The target, a bacterial RidA family protein: MLDPKSVPLSPAIAAGDFLFLSGQIAFGPDGAMAGDDIASQTHQVFRNIQAVLATHGATLENVVNATVYLTDPEDFAAFNTVYADYFPGTPPARTTVIAGLLAGARVELTVIARQSSKDTASGPGM

The starting design, a 79-residue minibinder: SSEQARILLAAYNTLEFYVRHFLYAIKEHKKEGGDMSDEEEKEAIREFFEYRYEQAKEKYGENPGIKRIFEERMEQVLQ

Computed backbone of the complex, before any changes:
């Protein structure tokens, strides 16, 4: 029997100035993958990440670290093409690896975001 | 108001995160030979939404817009 609390993860957890997001796969509204190709899944992953960030008033510009899990090394170039469009400025630090994933996912992406603006280079006289 | 709109969006996005994971878990339970009847599944869905609503109420207080979002999404899932 399923326990209503059996989803034992949070969308994000704040710790100090940082937000730690659960890894996202391309879940659509019915709990299934939104498409079976890497480009479609990568777009949905970013929509899911943006929804979680928005809950905390953050955007992709706040992301400082990204960990990327791909199931197929042949997806790397197409993944990067879509990924780059979401980070038009300085992209976050990134790790990309090959791994098995759940639910028919071709990609999973976890990010860490920072929301503080208090770390300007100015001295104590601010 | 723009603050009410932000609260509703946040509650909706949080709910969707949990709904999608929960629906996946139901599908996996059935695929692995789980013996949950249709009525047991519906009760699990109602308990899930009740639990999620209590979490949203703890965070945002009583909000008719949030309550409506949860009720409508639950009815969609229950069909």
């Amino acid at each position: 029997m399923l326990d209503p609390k059996s989803v034992p993860l949070s969308p994000a957890i704040a710790a100090g100035d940082f937000l730690f997001l659960s890894g996202q796969i391309a879940f659509g509204p019915d709990g299934a993958m939104a498409g079976d190709d890497i480009a479609s899944q990568t777009h949905q992953v970013f929509r899911n990440i943006q929804a979680v960030l928005a809950t905390h008033g953050a955007t992709l510009e706040n992301v400082v670290n990204a960990t990327v899990y791909l199931t197929d090394p042949e997806d790397f170039a197409a993944f990067n093409t879509v990924y780059a469009d979401y980070f038009p400025g300085t992209p976050p630090a990134r790790t990309t690896v090959i791994a098995g994933l759940l639910a028919g996912a071709r990609v999973e992406l976890t990010v860490i975001a920072r929301q503080s603006s208090k770390d300007t280079a100015s001295g104590p006289g601010m | 108001s723009s603050e009410q709109a932000r609260i509703l969006l946040a509650a909706y996005n949080t709910l969707e995160f949990y709904v999608r994971h929960f629906l996946y878990a139901i599908k996996e339970h059935k695929k692995e030979g789980g013996d949950m009847s249709d009525e047991e599944e519906k009760e699990a869905i109602r308990e899930f939404f009740e639990y999620r609503y209590e979490q949203a109420k703890e965070k945002y207080g009583e909000n008719p817009g949030i309550k409506r979002i949860f009720e409508e999404r639950m009815e969609q899932v229950l069909q």

The site took in the target's N-terminal loop from Met1 to Pro11, a loop from Ser22 to Ala32, a helix face from Asn48 to Thr55, and Leu102 and Ala103. The binder met it mainly with its first helix. All structures and binding outcomes here were predicted by computer, not measured in an experiment. Mutations always refer to the binder.

## Variant 1: positions 10, 16 and 40

Ala10Leu, Glu16His and Glu40Leu were expected to reduce affinity sharply from the starting design. Ala10 had rested against target Thr55, while the glutamates only grazed the target. Leucine may have been too bulky there, but the variant could not be placed reliably, leaving the cause open.

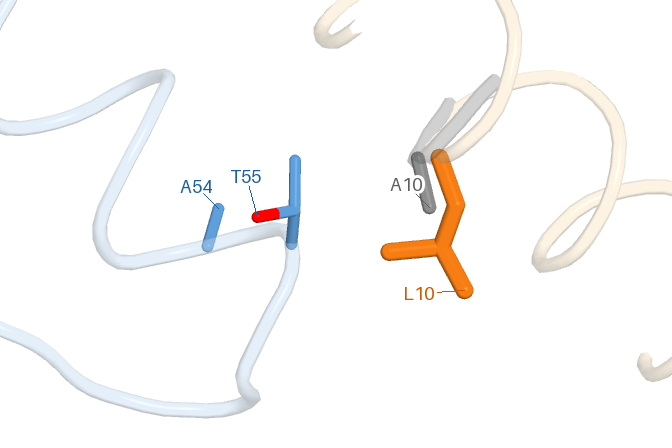
Ala10Leu near target Ala54 and Thr55, with the old side chain gray, the new one orange and target residues blue. In every panel, a dashed line is a polar contact in that particular model; the text follows the consensus of the predictions, so the two can differ.

## Variant 2: positions 25, 27 and 73

With Ala25Trp, Lys27Val and Arg73Val, a much weaker binder was expected. Lys27 and Arg73 had hydrogen-bonded to the backbone of target Asp30 and Pro29, respectively, which valine's side chain cannot do. No dependable complex emerged.

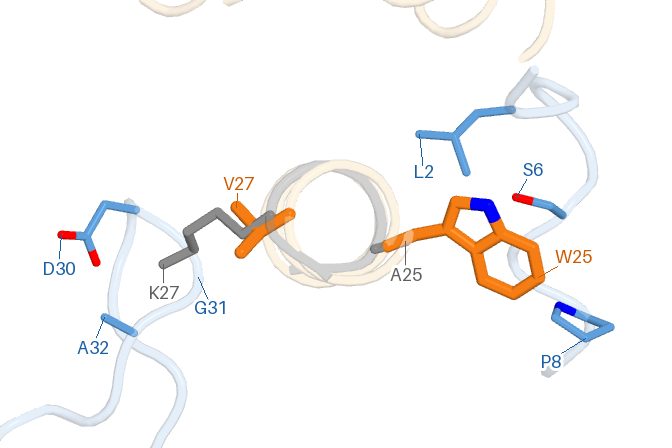
Ala25Trp and Lys27Val overlaid on the earlier pose, near target Leu2, Ser6 and Asp30.

## Variant 3: positions 25, 26 and 40

Ala25Pro, Ile26Phe and Glu40Arg were expected to reduce affinity greatly. Ile26 had leaned on target Leu2, and the new binding mode was uncertain. Proline lacks the backbone NH that a helix relies on, so it may have distorted the first helix.

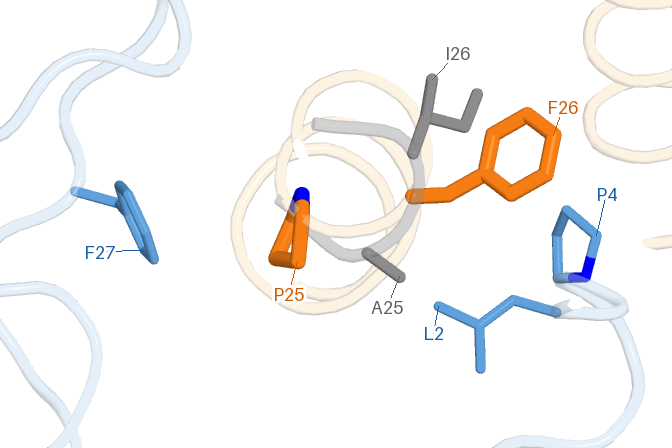
Ile26Phe and Ala25Pro near target Leu2, Pro4 and Phe27.

## Variant 4: positions 17, 40 and 47

Phe17Ile, Glu40Lys and Glu47Asp gave what was expected to be a far weaker binder. Phe17 had nestled among target Leu9, Ser10, Pro11, Ser22 and Gln24. A shorter, branched side chain might not fill that space, though no reliable pose was available to confirm it.

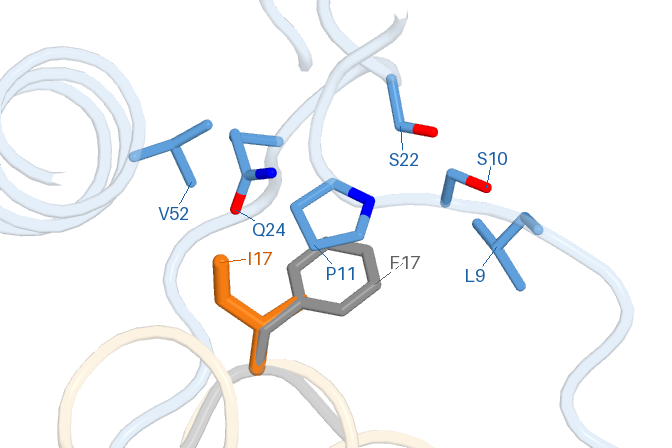
Phe17Ile overlaid on the earlier pose, among target Leu9, Pro11, Ser22 and Gln24.

## Variant 5: positions 17, 18 and 24

Together, Phe17Ile, Tyr18Trp and Tyr24Gln were expected to cut affinity steeply. Tyr18 had covered target Val7 and Pro11 and hydrogen-bonded to the Leu9 backbone, while Tyr24 lay against target Phe27 and Ala103. With so much of the aromatic face altered, the model found no convincing fit.

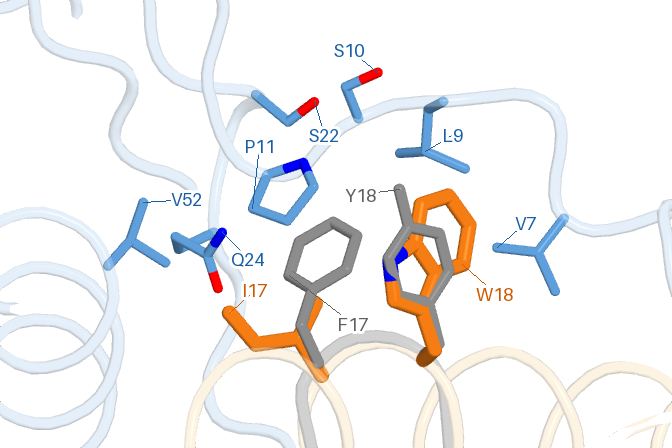
Phe17Ile and Tyr18Trp overlaid on the earlier pose, near target Val7, Leu9 and Pro11.

## Variant 6: positions 20, 36 and 47

Arg20Gln, Met36Phe and Glu47Asp were expected to leave affinity about the same, and were not kept. Gln20 stayed against target Phe27 and Gly28 but lost arginine's hydrogen bond to the Phe27 backbone and its contact with Pro29. Phe36 met target Leu2 more fully, and Asp47 still touched target Pro4. Either these changes mattered little or they cancelled out.

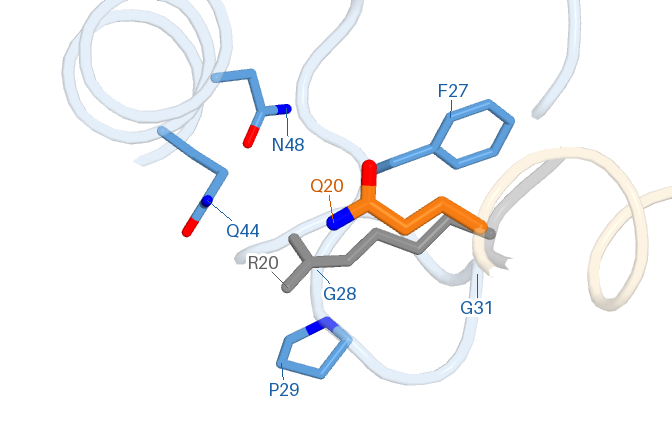
Arg20Gln beside target Phe27, Gly28 and Pro29.

## Variant 7: positions 10, 17 and 48

A weaker binder was expected from Ala10Gly, Phe17Tyr and Phe48Leu. Tyr17 kept target Leu9, Ser10 and Pro11 but lost Ser22 and Gln24, perhaps because its hydroxyl did not fit. Gly10 hardly reached target Thr55, while Leu48 held on to target Pro4.

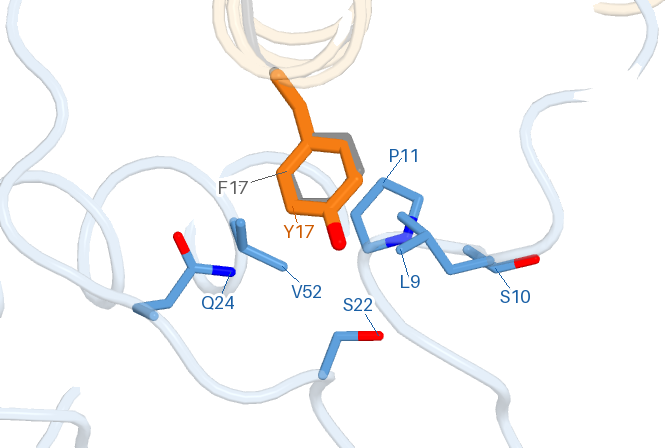
Phe17Tyr among target Leu9, Pro11, Ser22 and Gln24.

## Variant 8: positions 24, 26 and 40

Tyr24Lys, Ile26Val and Glu40Lys were expected to reduce affinity severely, and the pose became unreliable. Lysine put a charge where a ring had met target Phe27 and Ala103, and valine offered less to target Leu2. Either could have weakened these nonpolar contacts.

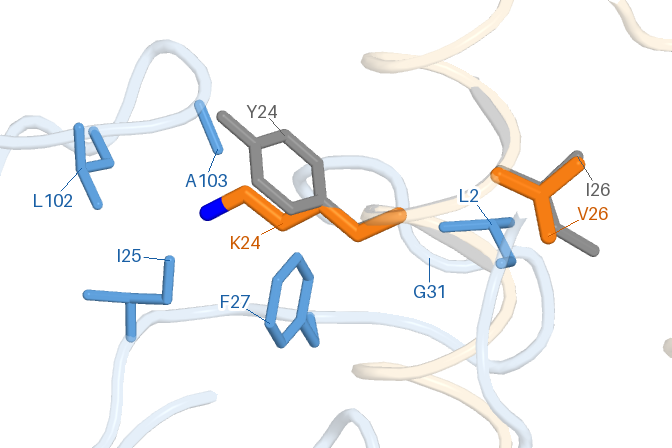
Tyr24Lys and Ile26Val overlaid on the earlier pose, near target Leu2, Phe27 and Ala103.

## Variant 9: positions 17, 20 and 27

The variant with Phe17Val, Arg20Phe and Lys27Asp was expected to bind much more weakly. It had no trustworthy pose, but the chemistry suggested trouble: valine is far smaller than phenylalanine, and aspartate replaced a hydrogen-bond donor with a negative charge near target Asp30.

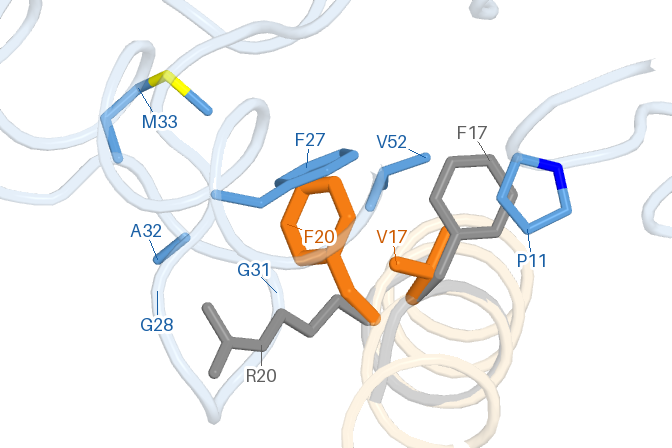
Arg20Phe and Phe17Val overlaid on the earlier pose, near target Pro11, Phe27 and Gly28.

## Variant 10: positions 24, 29 and 47

For Tyr24Val, His29Trp and Glu47Phe, a large drop in affinity was expected. Valine removed the ring beside target Phe27, while bulky rings arrived near target Met1, Leu2 and Pro4. The complex was too uncertain to show which mattered.

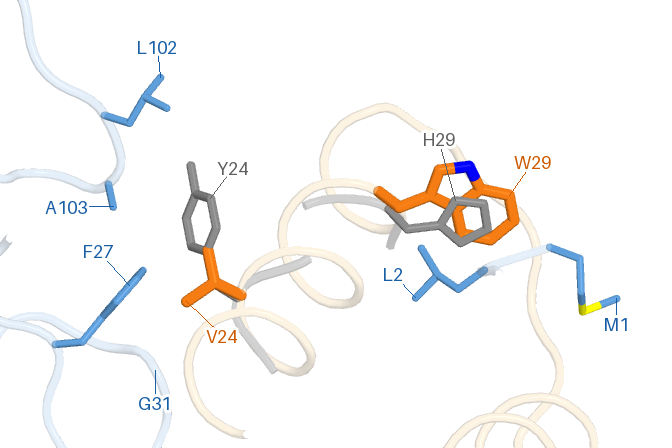
Tyr24Val and His29Trp overlaid on the earlier pose, near target Met1, Leu2, Phe27 and Ala103.

## Variant 11: positions 10, 17 and 36

Ala10Asn, Phe17Tyr and Met36Leu were expected to reduce affinity. Asn10 kept target Thr55 and added Met126, and Leu36 only brushed target Leu2, as methionine had. Tyr17 again lost target Ser22 and Gln24, strengthening the suspicion that its hydroxyl fitted poorly.

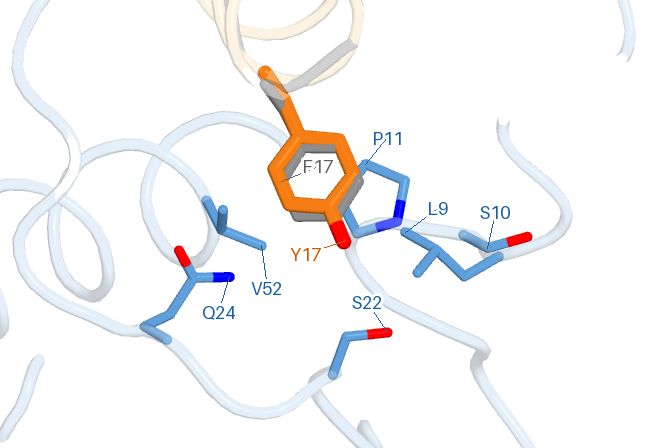
Phe17Tyr near target Ser10, Pro11, Ser22 and Gln24.

## Variant 12: positions 3, 20 and 21

Glu3Arg, Arg20Gln and His21Arg were expected to enhance affinity, and this became the best design so far. Arg21 kept histidine's contacts with target Val7 and Phe27, gave up Leu9, and formed hydrogen bonds to the Gly23 backbone and to Gln24. Gln20 behaved as in variant 6, and Arg3 made no lasting contact. Arginine's reach and donor groups at position 21 offered the likeliest explanation, though that mutation was not tested alone.

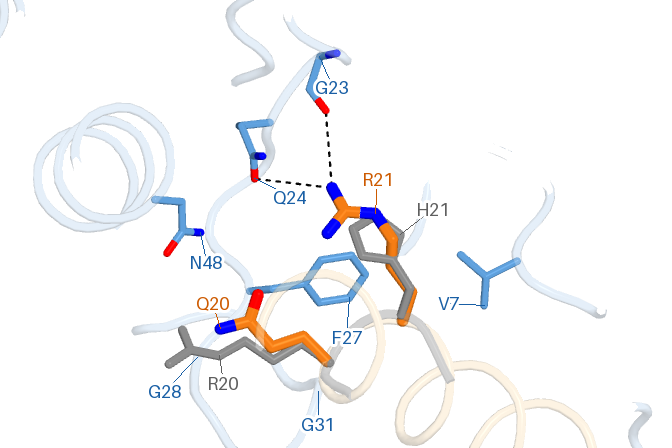
Arg20Gln and His21Arg near target Val7, Gly23, Gln24 and Phe27.

## Variant 13: positions 3, 29 and 60

Built on variant 12, the design with Arg3Glu, His29Tyr and Tyr60Arg was expected to be a much weaker binder. It lost a faint touch from position 29 to target Met1 and the contact between Tyr60 and target Gly125. Such peripheral losses did not readily explain so large a change.

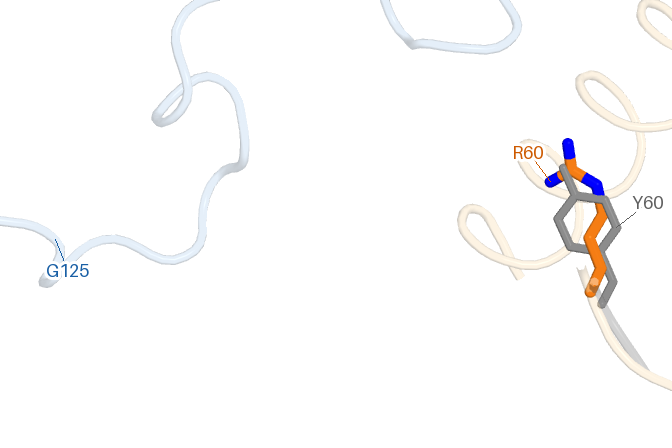
Tyr60Arg near target Gly125.

## Variant 14: positions 18, 48 and 73

Tyr18Lys, Phe48Met and Arg73Ile were expected to reduce affinity heavily, and no clear binding mode remained. Lysine could not supply tyrosine's flat surface against target Val7 and Pro11, nor could isoleucine make arginine's hydrogen bond to the target Pro29 backbone. Both were plausible causes.

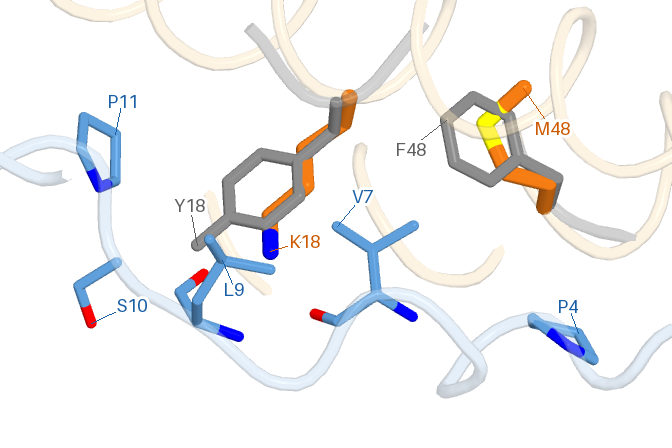
Tyr18Lys and Phe48Met overlaid on the earlier pose, near target Pro4, Val7 and Pro11.

## Variant 15: positions 14, 25 and 50

Thr14Ile, Ala25Leu and Glu50Ala were expected to make a stronger binder than variant 12, and were carried forward. Thr14 had only skimmed target Pro11 and Thr55, whereas Ile14 settled against Thr55. Leu25 reached target Ser6, where alanine had just grazed Leu2. Position 50 had no consistent contact before or after. The larger nonpolar side chains, both comfortable in a helix, probably filled gaps at the interface's edge.

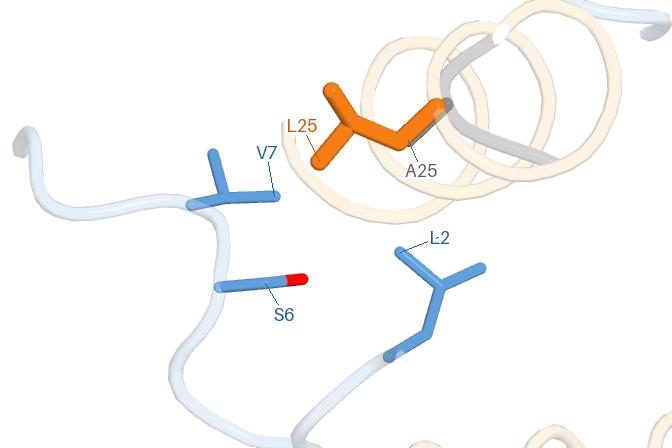
Ala25Leu near target Leu2, Ser6 and Val7.

## Variant 16: positions 17, 24 and 26

Against the new best design so far, Phe17Leu, Tyr24Phe and Ile26Leu were expected to reduce affinity sharply. Phe24 and Leu26 preserved their predecessors' contacts. Leu17 kept target Pro11 and picked up Val52, but lost Leu9, Ser10, Ser22 and Gln24. Although binder Arg21 gained target Leu9, the missing ring at position 17 seemed the main cost.

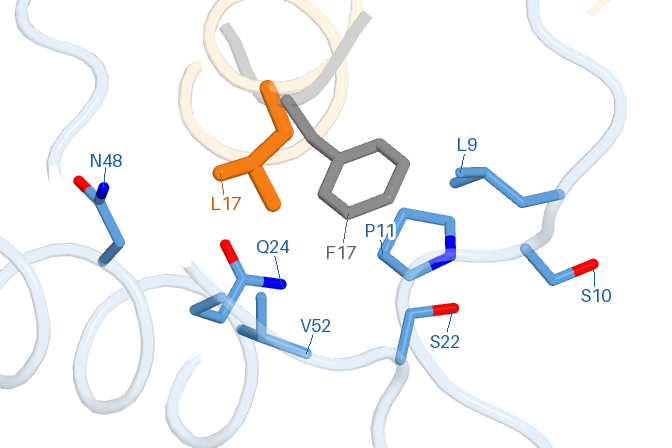
Phe17Leu among target Leu9, Pro11, Gln24 and Val52.

## Variant 17: positions 21, 22 and 27

With Arg21His, Phe22Tyr and Lys27Arg, the design was expected to be a weaker binder. Tyr22 added a hydrogen bond to the target Leu2 backbone and a contact with Val7, and Arg27 bonded to the backbone of target Gly31 as well as Asp30. His21 regained target Leu9 but lost the bond to Gly23. A decline despite those gains suggested again that arginine suited position 21.

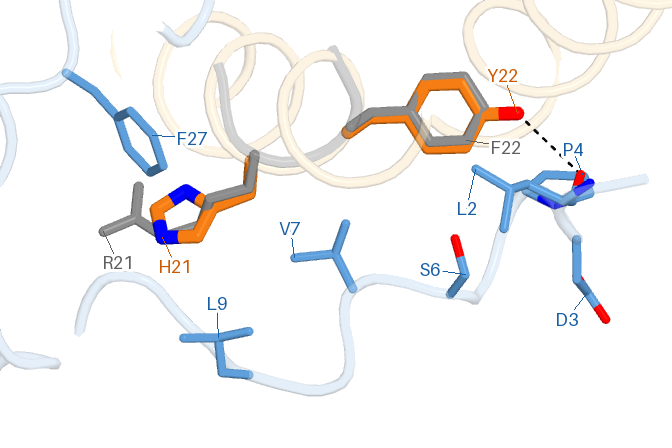
Arg21His and Phe22Tyr near target Leu2, Val7, Leu9 and Phe27.

## Variant 18: positions 3, 17 and 51

Arg3Asp, Phe17Trp and Tyr51Gln were expected to lower affinity greatly. Tryptophan may have overfilled the space that held phenylalanine, and glutamine removed the ring that had lain against target Pro4 and Lys5. Without a credible pose, these effects could not be separated.

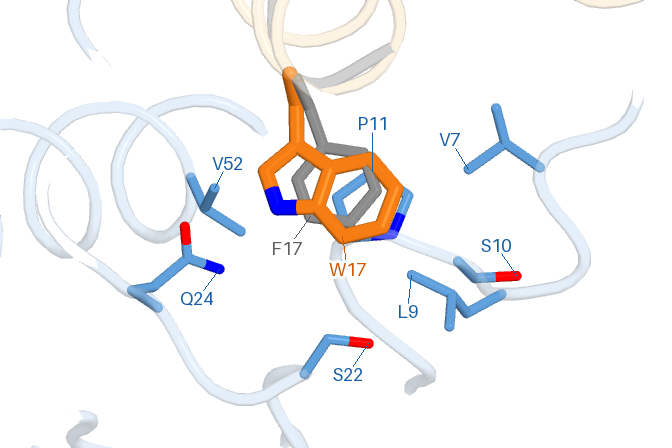
Phe17Trp overlaid on the earlier pose, among target Leu9, Pro11, Ser22 and Gln24.

## The final design

The best design overall was variant 15: SSRQARILLAAYNILEFYVQRFLYLIKEHKKEGGDMSDEEEKEAIREFFAYRYEQAKEKYGENPGIKRIFEERMEQVLQ

It carried Glu3Arg, Thr14Ile, Arg20Gln, His21Arg, Ala25Leu and Glu50Ala. Its interface was modelled with confidence, and it was expected to be a much stronger binder than the starting design.

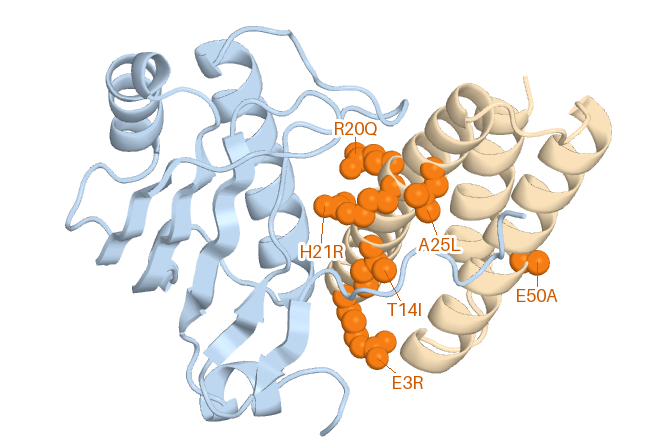
The final complex, with the target pale blue, the binder pale orange and side chains that differ from the start as orange spheres.

## What this target wants

Mutations always came in groups, so each preference is an inference. The predictions favored a helix with an aromatic face, centered on Phe17 among target Leu9, Ser10, Pro11, Ser22 and Gln24. Every variant that replaced it, whether with a smaller or a larger residue, fared worse. Alongside it, they favored Tyr18 against the target's N-terminal loop and a ring at position 24 against target Phe27 and Ala103.

Around that core, the predictions favored side chains that hydrogen-bond to the target's backbone: Arg21 to Gly23, Lys27 to Asp30, Arg73 to Pro29 and Asn13 to Ala51. Glutamine was enough at position 20. At the edges, they favored medium-sized nonpolar residues, with Ile14 on target Thr55, Leu25 on target Ser6 and Ile26 on target Leu2.

They argued against replacing Phe17, trading the rings at 18 and 24 for charged or small residues, removing the donors at 27 and 73, or putting proline in the binding helix.